Q: The target is a bacterial 8-oxo-dGTP diphosphatase: MITVTAAIIQNNGKVLAARRGPGRHMAGYWEFPGGKLEQNELPRECLKRELREELGISCRIDNFFCESIYQYDQVVIRLLAFLVTSNTRVCSLNDHDKLLWLLPHQLKRLRWAPADIPIMEKLLRMHGEPPL

The starting binder is a nanobody: EVQLVESGGGLVKPGGSLRLSCAASGFTFSDASLAWFRQAPGKEREFVSAILSSGSTKYVDSVKGRFTISRDNAKNSLYLQMNSLRAEDTAVYYCAALPLEVEASPAKEYWGQGTLVTVSS

Co-folded model of the target and the binder:
Amino acid sequence: MITVTAAIIQNNGKVLAARRGPGRHMAGYWEFPGGKLEQNELPRECLKRELREELGISCRIDNFFCESIYQYDQVVIRLLAFLVTSNTRVCSLNDHDKLLWLLPHQLKRLRWAPADIPIMEKLLRMHGEPPL
Amino acid sequence: EVQLVESGGGLVKPGGSLRLSCAASGFTFSDASLAWFRQAPGKEREFVSAILSSGSTKYVDSVKGRFTISRDNAKNSLYLQMNSLRAEDTAVYYCAALPLEVEASPAKEYWGQGTLVTVSS
Repeated sequence: MITVTAAIIQNNGKVLAARRGPGRHMAGYWEFPGGKLEQNELPRECLKRELREELGISCRIDNFFCESIYQYDQVVIRLLAFLVTSNTRVCSLNDHDKLLWLLPHQLKRLRWAPADIPIMEKLLRMHGEPPL
Repeated sequence: EVQLVESGGGLVKPGGSLRLSCAASGFTFSDASLAWFRQAPGKEREFVSAILSSGSTKYVDSVKGRFTISRDNAKNSLYLQMNSLRAEDTAVYYCAALPLEVEASPAKEYWGQGTLVTVSS
């Protein structure tokens, strides 16, 4: 089983979604930014590191938001999502080829990576939106 | 000192049923996601089913409709009801605990020692 972190980055009621770039597994699918834990790394440490590496942002990792478990072939992904506050603007795109800031009701229009779907659906529920 | 103790394995004929149990201690059970994995002889350990702390369930396709995962937070226990058993279900079944500990060992998975299920005529 592989543990992965994800960030719910909010600004003015919008949430950041990122499209996986070419050459990545499931390229063209949308996800919340984050990445895999390294050995002996805490989830919040991992998420800070991944957001700096992928988007060039400095951030505060807030409350745990949601957990998802998804099976790809013979690997199981455990996804841990956190609320994130960023005081800096996105200044690089290293693993993603597109970013969108979306209101919660707009999130369901995207083609989400399967592990991210439960996280997106929780955001919809919290804002009174119907699931997919 | 997390402890997970599986029970309920045994020999059963094809089409039969078994109920596996996992007694847990040493962590806050209600905060953890829980899973069953299995390992057939000469094969890698594979995912069977999970039940999240939220109550959401997941199953590998080969067991959907035949196996039911459940948890009892009051008894610190995880269960797997296995119906319509097949020869390919023969394996050692492992209970796994996935505690969510804020700023503690988040990569840590806890495993039981396993219980043998044999499906044979």

How does it sit on the target?

A: The structures and binding changes here are computed predictions, not measurements. Numbering runs sequentially along each chain.

In the binder's CDR3, Leu98 lies against target Met1 and Arg78, Leu100 against Phe64, Pro106 against Leu42 and Glu109 against Met1, while Glu103 forms a salt bridge with target Arg44. Ser33 in CDR1 hydrogen-bonds to target Glu67, and Leu52 in CDR2 meets target Glu67 and Ile69. Framework Phe47 covers target Gln71 and Val76, with framework Val60 also touching that glutamine.

Q: The first step combines L98V and V102L in CDR3. Leu98 contacts target Met1 and Arg78, with a backbone hydrogen bond to the latter, while Val102 grazes target Arg44. Is binding enhanced?

A: No, predicted binding is greatly diminished, and no reliable pose emerges. Valine may be too short to replace Leu98, but either edit could be responsible.

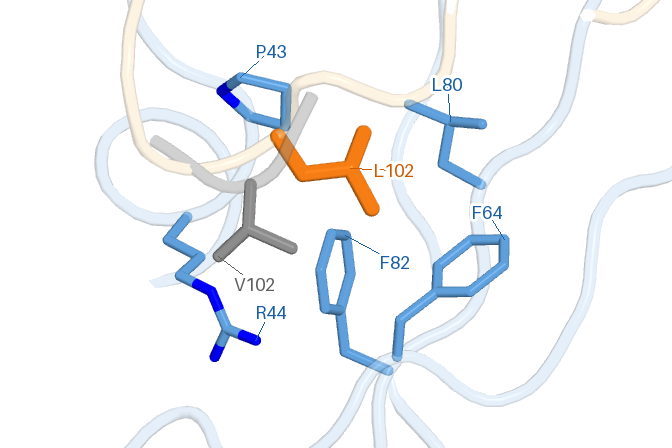
V102L is shown near target Pro43, Arg44 and Phe82, with the old side chain gray, the new one orange and target residues blue. Here and below, any dashes link polar atoms that lie close in one sampled model; only those that persist from model to model count as bonds in the text.

Q: Binder Leu100 rests against Phe64 in a target loop. Could you say whether L100W is a favourable change?

A: It is predicted to be unfavourable. The binder's placement becomes uncertain, perhaps because the bulky indole does not fit where leucine does.

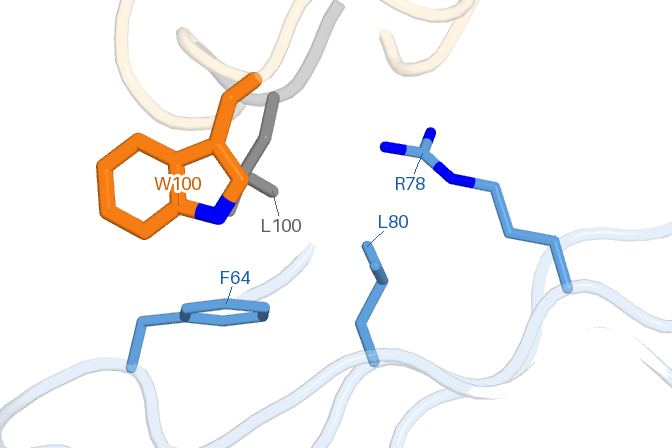
L100W is shown with target Phe64, Arg78 and Leu80.

Q: In CDR3, Ala104 has no steady target contact and Glu109 touches target Met1. Do A104G and E109L together make the association less stable?

A: Yes, the modelled association is less stable, with no dependable pose. Glycine might loosen the loop, or leucine might suit its surroundings poorly; the effects cannot be separated.

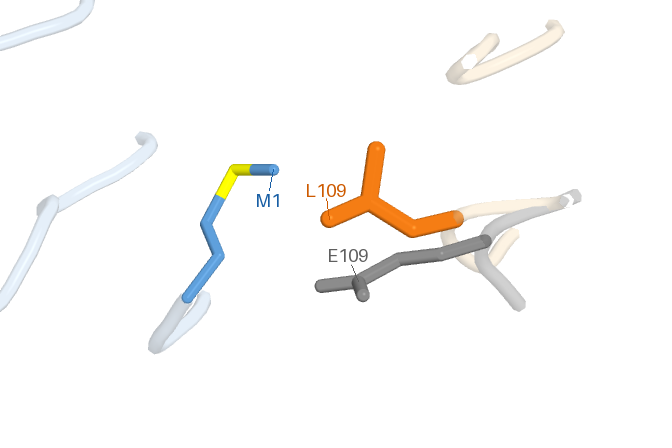
E109L is laid onto the earlier design's pose beside target Met1.

Q: Next come E103D and A104T. Binder Glu103 leans on target Arg44 and pairs with its charge, while binder Ala104 has no regular partner. Does this variant enhance binding?

A: Yes, predicted binding is enhanced, and both edits carry forward in the current lead. Asp103 keeps the salt bridge without the packing, and Thr104 brushes target Leu42. Binder Ala50 gains contact with target Ile69, while binder Glu109 eases off target Met1. The shorter acid may help the binder settle differently, though neither edit can be credited alone.

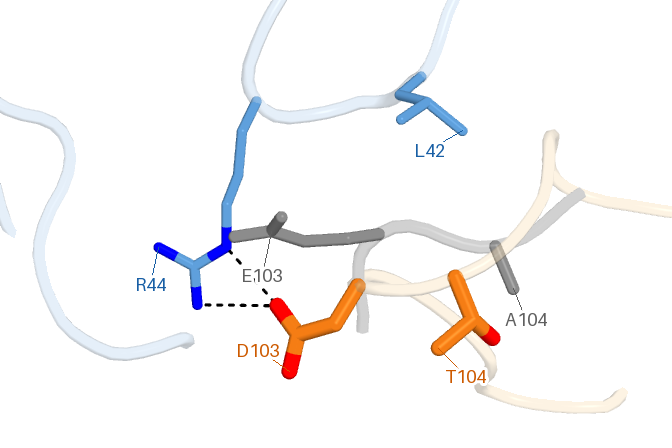
E103D and A104T are shown with target Leu42 and Arg44.

Q: Ala50 in CDR2 now meets target Ile69, and binder Leu98 still meets target Met1 and Arg78. Is A50P with L98R favourable?

A: No, it is computed to be strongly unfavourable, and the pose is unresolved. Proline could distort the backbone, and arginine would bring positive charge near target Arg78.

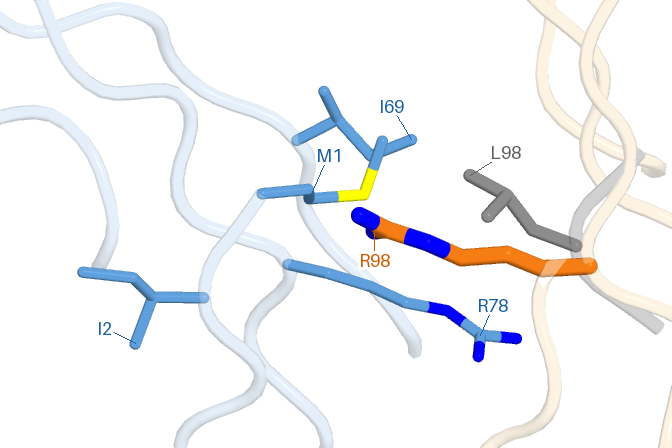
L98R is overlaid on the earlier design's pose near target Met1, Ile69 and Arg78.

Q: Ser33 in CDR1 hydrogen-bonds to Glu67 on a target strand. Does S33R destabilise the association?

A: Yes, it is expected to be far less stable, with no trustworthy placement. Arginine could in principle pair with glutamate, but a site that suits serine probably lacks room for it.

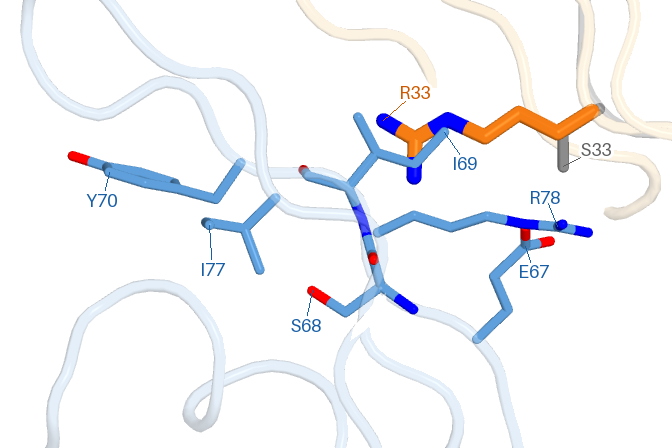
S33R is laid onto the earlier design's pose near target Glu67, Ile69 and Arg78.

Q: Lys58 in CDR2 skims target Ile69, and binder Leu98 sits against target Met1 and Arg78. Is binding enhanced by K58R with L98Q?

A: No, predicted binding falls sharply, and no clear pose remains. K58R keeps its charge while L98Q makes a hydrophobic contact polar, so the latter is the likelier cause, although this step does not isolate it.

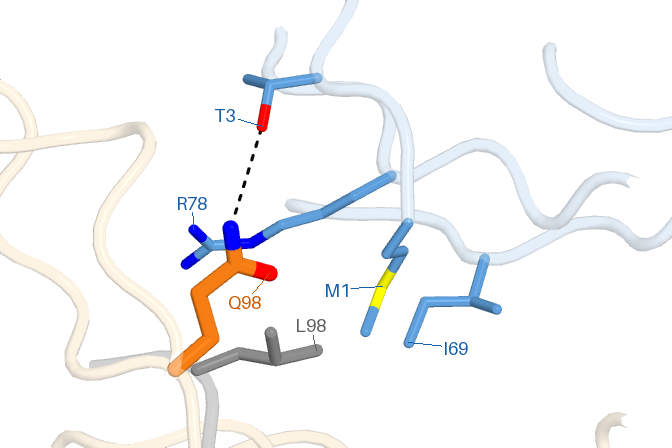
L98Q is shown with target Met1, Thr3, Ile69 and Arg78.

Q: Binder Glu109 now only grazes target Met1. Would E109D be a favourable change?

A: No, the prediction is unfavourable. Asp109 makes the same faint contact, but framework Phe37 loses its packing against target Val76, suggesting an indirect shift in how the binder sits.

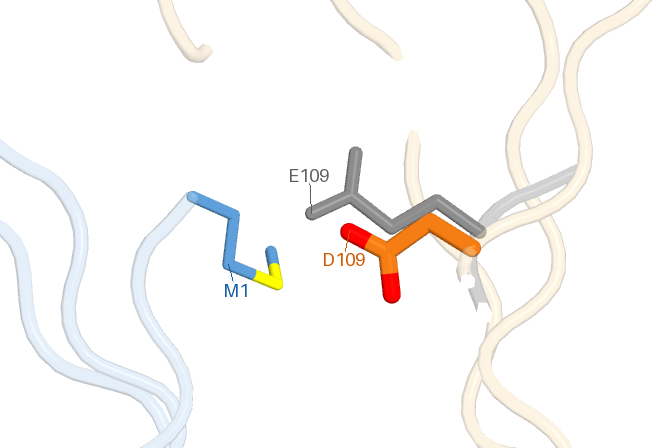
E109D is shown beside target Met1.

Q: What about L98W alone, replacing the binder leucine against target Met1 and Arg78? Is the association less stable?

A: Yes, computed stability drops. Trp98 still contacts both residues, but the backbone hydrogen bonds from binder positions 98 and 99 to target Arg78 disappear. The larger ring probably nudges the loop out of alignment.

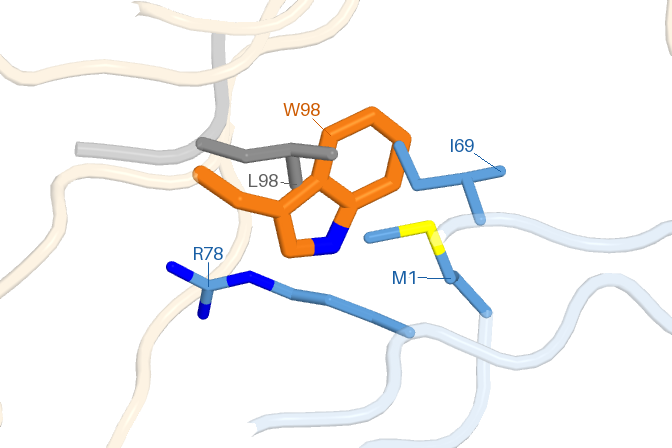
L98W is shown among target Met1, Ile69 and Arg78.

Q: A50L enlarges the binder alanine that touches target Ile69. Does that enhance binding?

A: No, modelled binding is much diminished. Leu50 still meets target Ile69, and binder Glu109 regains packing with target Met1, so the contacts do not explain the loss. The position may simply need a small side chain.

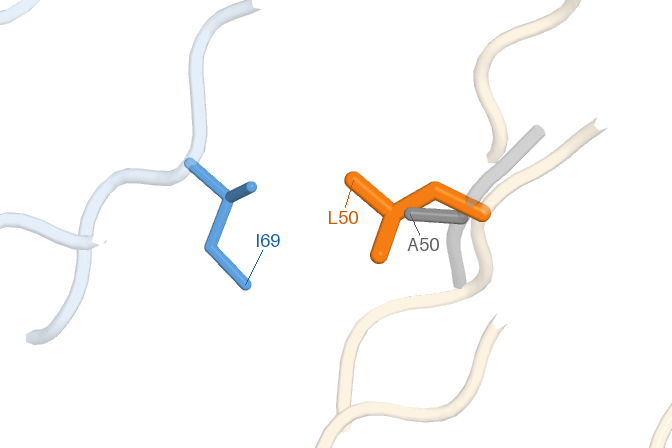
A50L is shown beside target Ile69.

Q: Binder Leu52 lies across target Glu67 and Ile69, and binder Asp103 pairs with target Arg44. Is L52Y with D103K favourable?

A: No, it is predicted to be highly unfavourable and gives no reliable pose. Lysine would replace attraction to the arginine with repulsion, and tyrosine may crowd the target strand. Either could contribute.

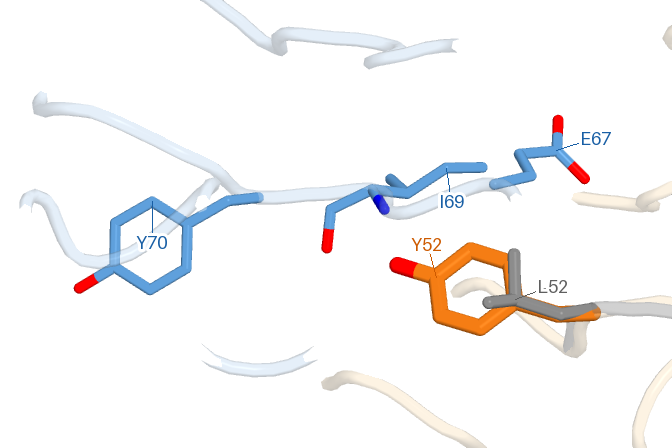
L52Y is overlaid on the earlier design's pose near target Glu67, Ile69 and Tyr70.

Q: Glu101 in CDR3 makes no lasting contact with the target. Does E101D make the association less stable?

A: No, the predicted association becomes more stable, so E101D joins the current lead. Asp101 has no steady partner on the target either, leaving the gain unexplained by contacts. An effect on loop shape is possible.

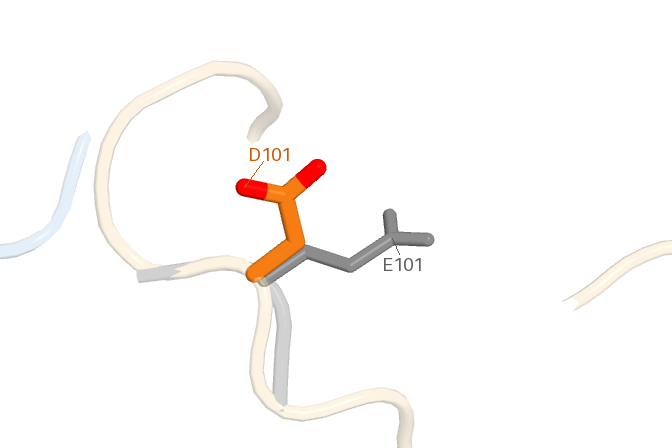
E101D is shown with no target residue close enough to draw.

Q: K58A trims the binder lysine that brushes target Ile69, and L98V shortens the leucine against target Met1 and Arg78. Is binding enhanced by the pair?

A: No, computed binding is far weaker. Ala58 still brushes target Ile69. Val98 keeps its packing with target Arg78 but loses Met1, and the backbone bonds from binder positions 98 and 99 are gone. That points toward L98V without clearing K58A.

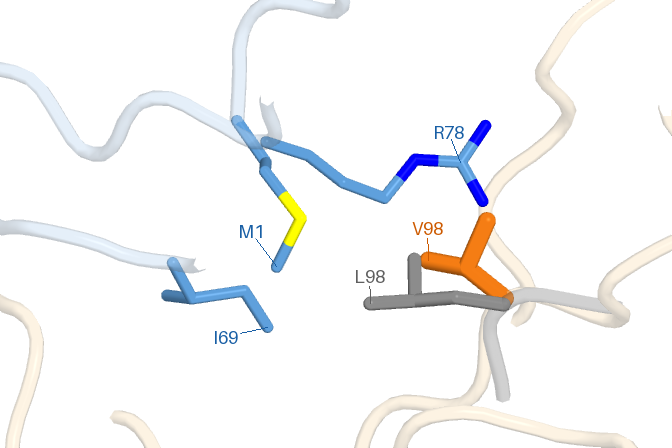
L98V is shown with target Met1, Ile69 and Arg78.

Q: E109D comes up again, now alongside binder Asp101, with Glu109 still just reaching target Met1. Is it favourable in this setting?

A: No, here it is predicted to be strongly unfavourable. Asp109 keeps the marginal contact, so the contacts offer no explanation. Both backgrounds appear to prefer the longer acid.

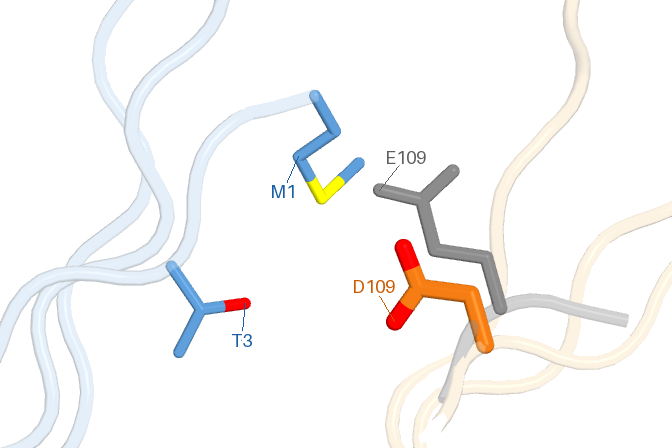
E109D is shown near target Met1 and Thr3.

Q: Ala107 in CDR3 rests against target Thr3. Does A107L leave the complex less stable?

A: No, the modelled complex is more stable, and A107L enters the current lead. Leu107 contacts Pro43 on a target helix instead. Binder Leu100 gains contact with target Glu67, while framework Phe37 loses one with target Met1. The longer hydrophobic side chain plausibly fills space that alanine cannot reach.

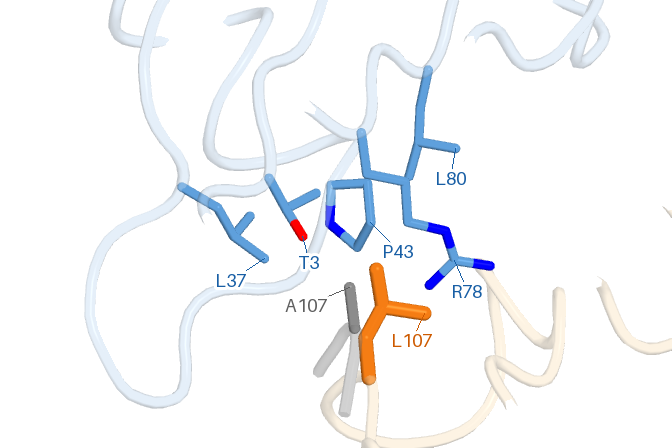
A107L is shown with target Thr3, Leu37, Pro43, Arg78 and Leu80.

Q: Binder Asp103 holds the salt bridge to target Arg44. Is binding enhanced by D103M?

A: No, expected binding is greatly diminished. Met103 lies against target Arg44 and Phe82, but the salt bridge is gone, and binder Leu100 loses target Glu67. Added packing apparently cannot replace the charge pair.

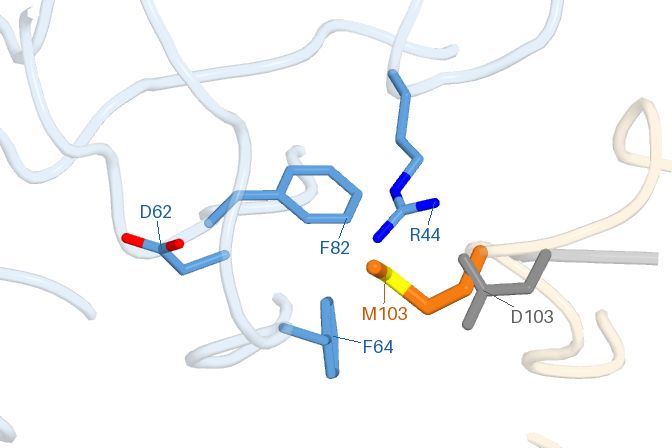
D103M is shown with target Arg44, Asp62, Phe64 and Phe82.

Q: In the current lead, Leu98 touches target Met1 and bonds through its backbone to target Arg78. Is L98D a favourable change?

A: No, the prediction is very unfavourable, with no settled pose. Despite the nearby arginine, aspartate probably sacrifices hydrophobic contact and is costly to bury.

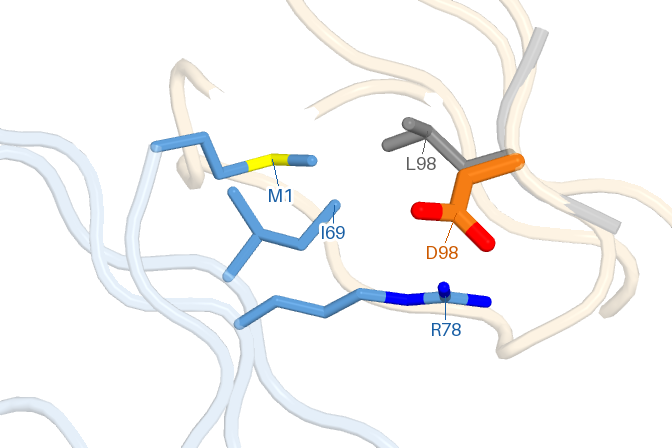
L98D is laid onto the earlier design's pose near target Met1, Ile69 and Arg78.

Q: Which design comes out best overall?

A: It carries E101D, E103D, A104T and A107L: EVQLVESGGGLVKPGGSLRLSCAASGFTFSDASLAWFRQAPGKEREFVSAILSSGSTKYVDSVKGRFTISRDNAKNSLYLQMNSLRAEDTAVYYCAALPLDVDTSPLKEYWGQGTLVTVSS

Its predicted binding is far better than the starting design's, though confidence in the modelled interface is only moderate.

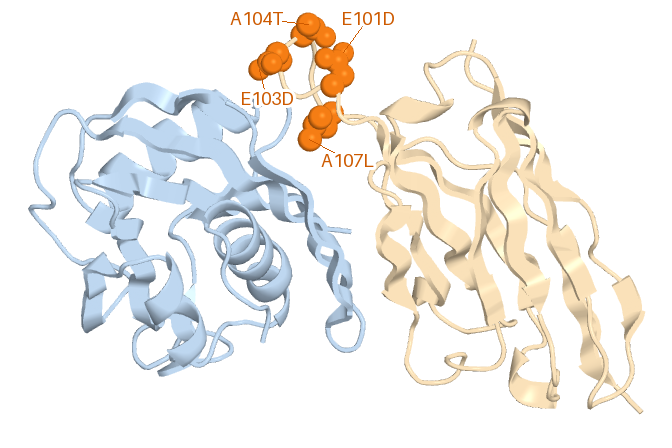
The final complex is shown with the target pale blue, the binder pale orange and side chains that differ from the start as orange spheres.

Q: What does this target want from a binder?

A: The predictions favour a CDR3 that combines closely fitted hydrophobic side chains with a charge pair. Leucine suits binder position 98, where it meets target Met1 while its backbone and that of Pro99 bond to target Arg78. Binder Leu100 covers target Phe64 and Glu67, binder Val102 meets target Pro43 and Phe82, and binder Leu107 adds to the packing at that proline. Position 103 needs an acid facing target Arg44, with aspartate doing well alongside binder Thr104. Aspartate at binder position 101 and glutamate at 109 are also preferred, for less clear reasons.

Along the target's strands, the predictions favour keeping the small binder residues Ser33 at target Glu67 and Ala50 at target Ile69. Binder Leu52 spans both, and framework Phe47 covers target Gln71 and Val76.

They disfavour extra bulk at binder positions 33, 50, 98 and 100, a charged replacement for Leu98, shortening Glu109 and removing the acid at 103. An opposite charge nearby on the target is not enough to justify adding a charged side chain, which must also fit the site.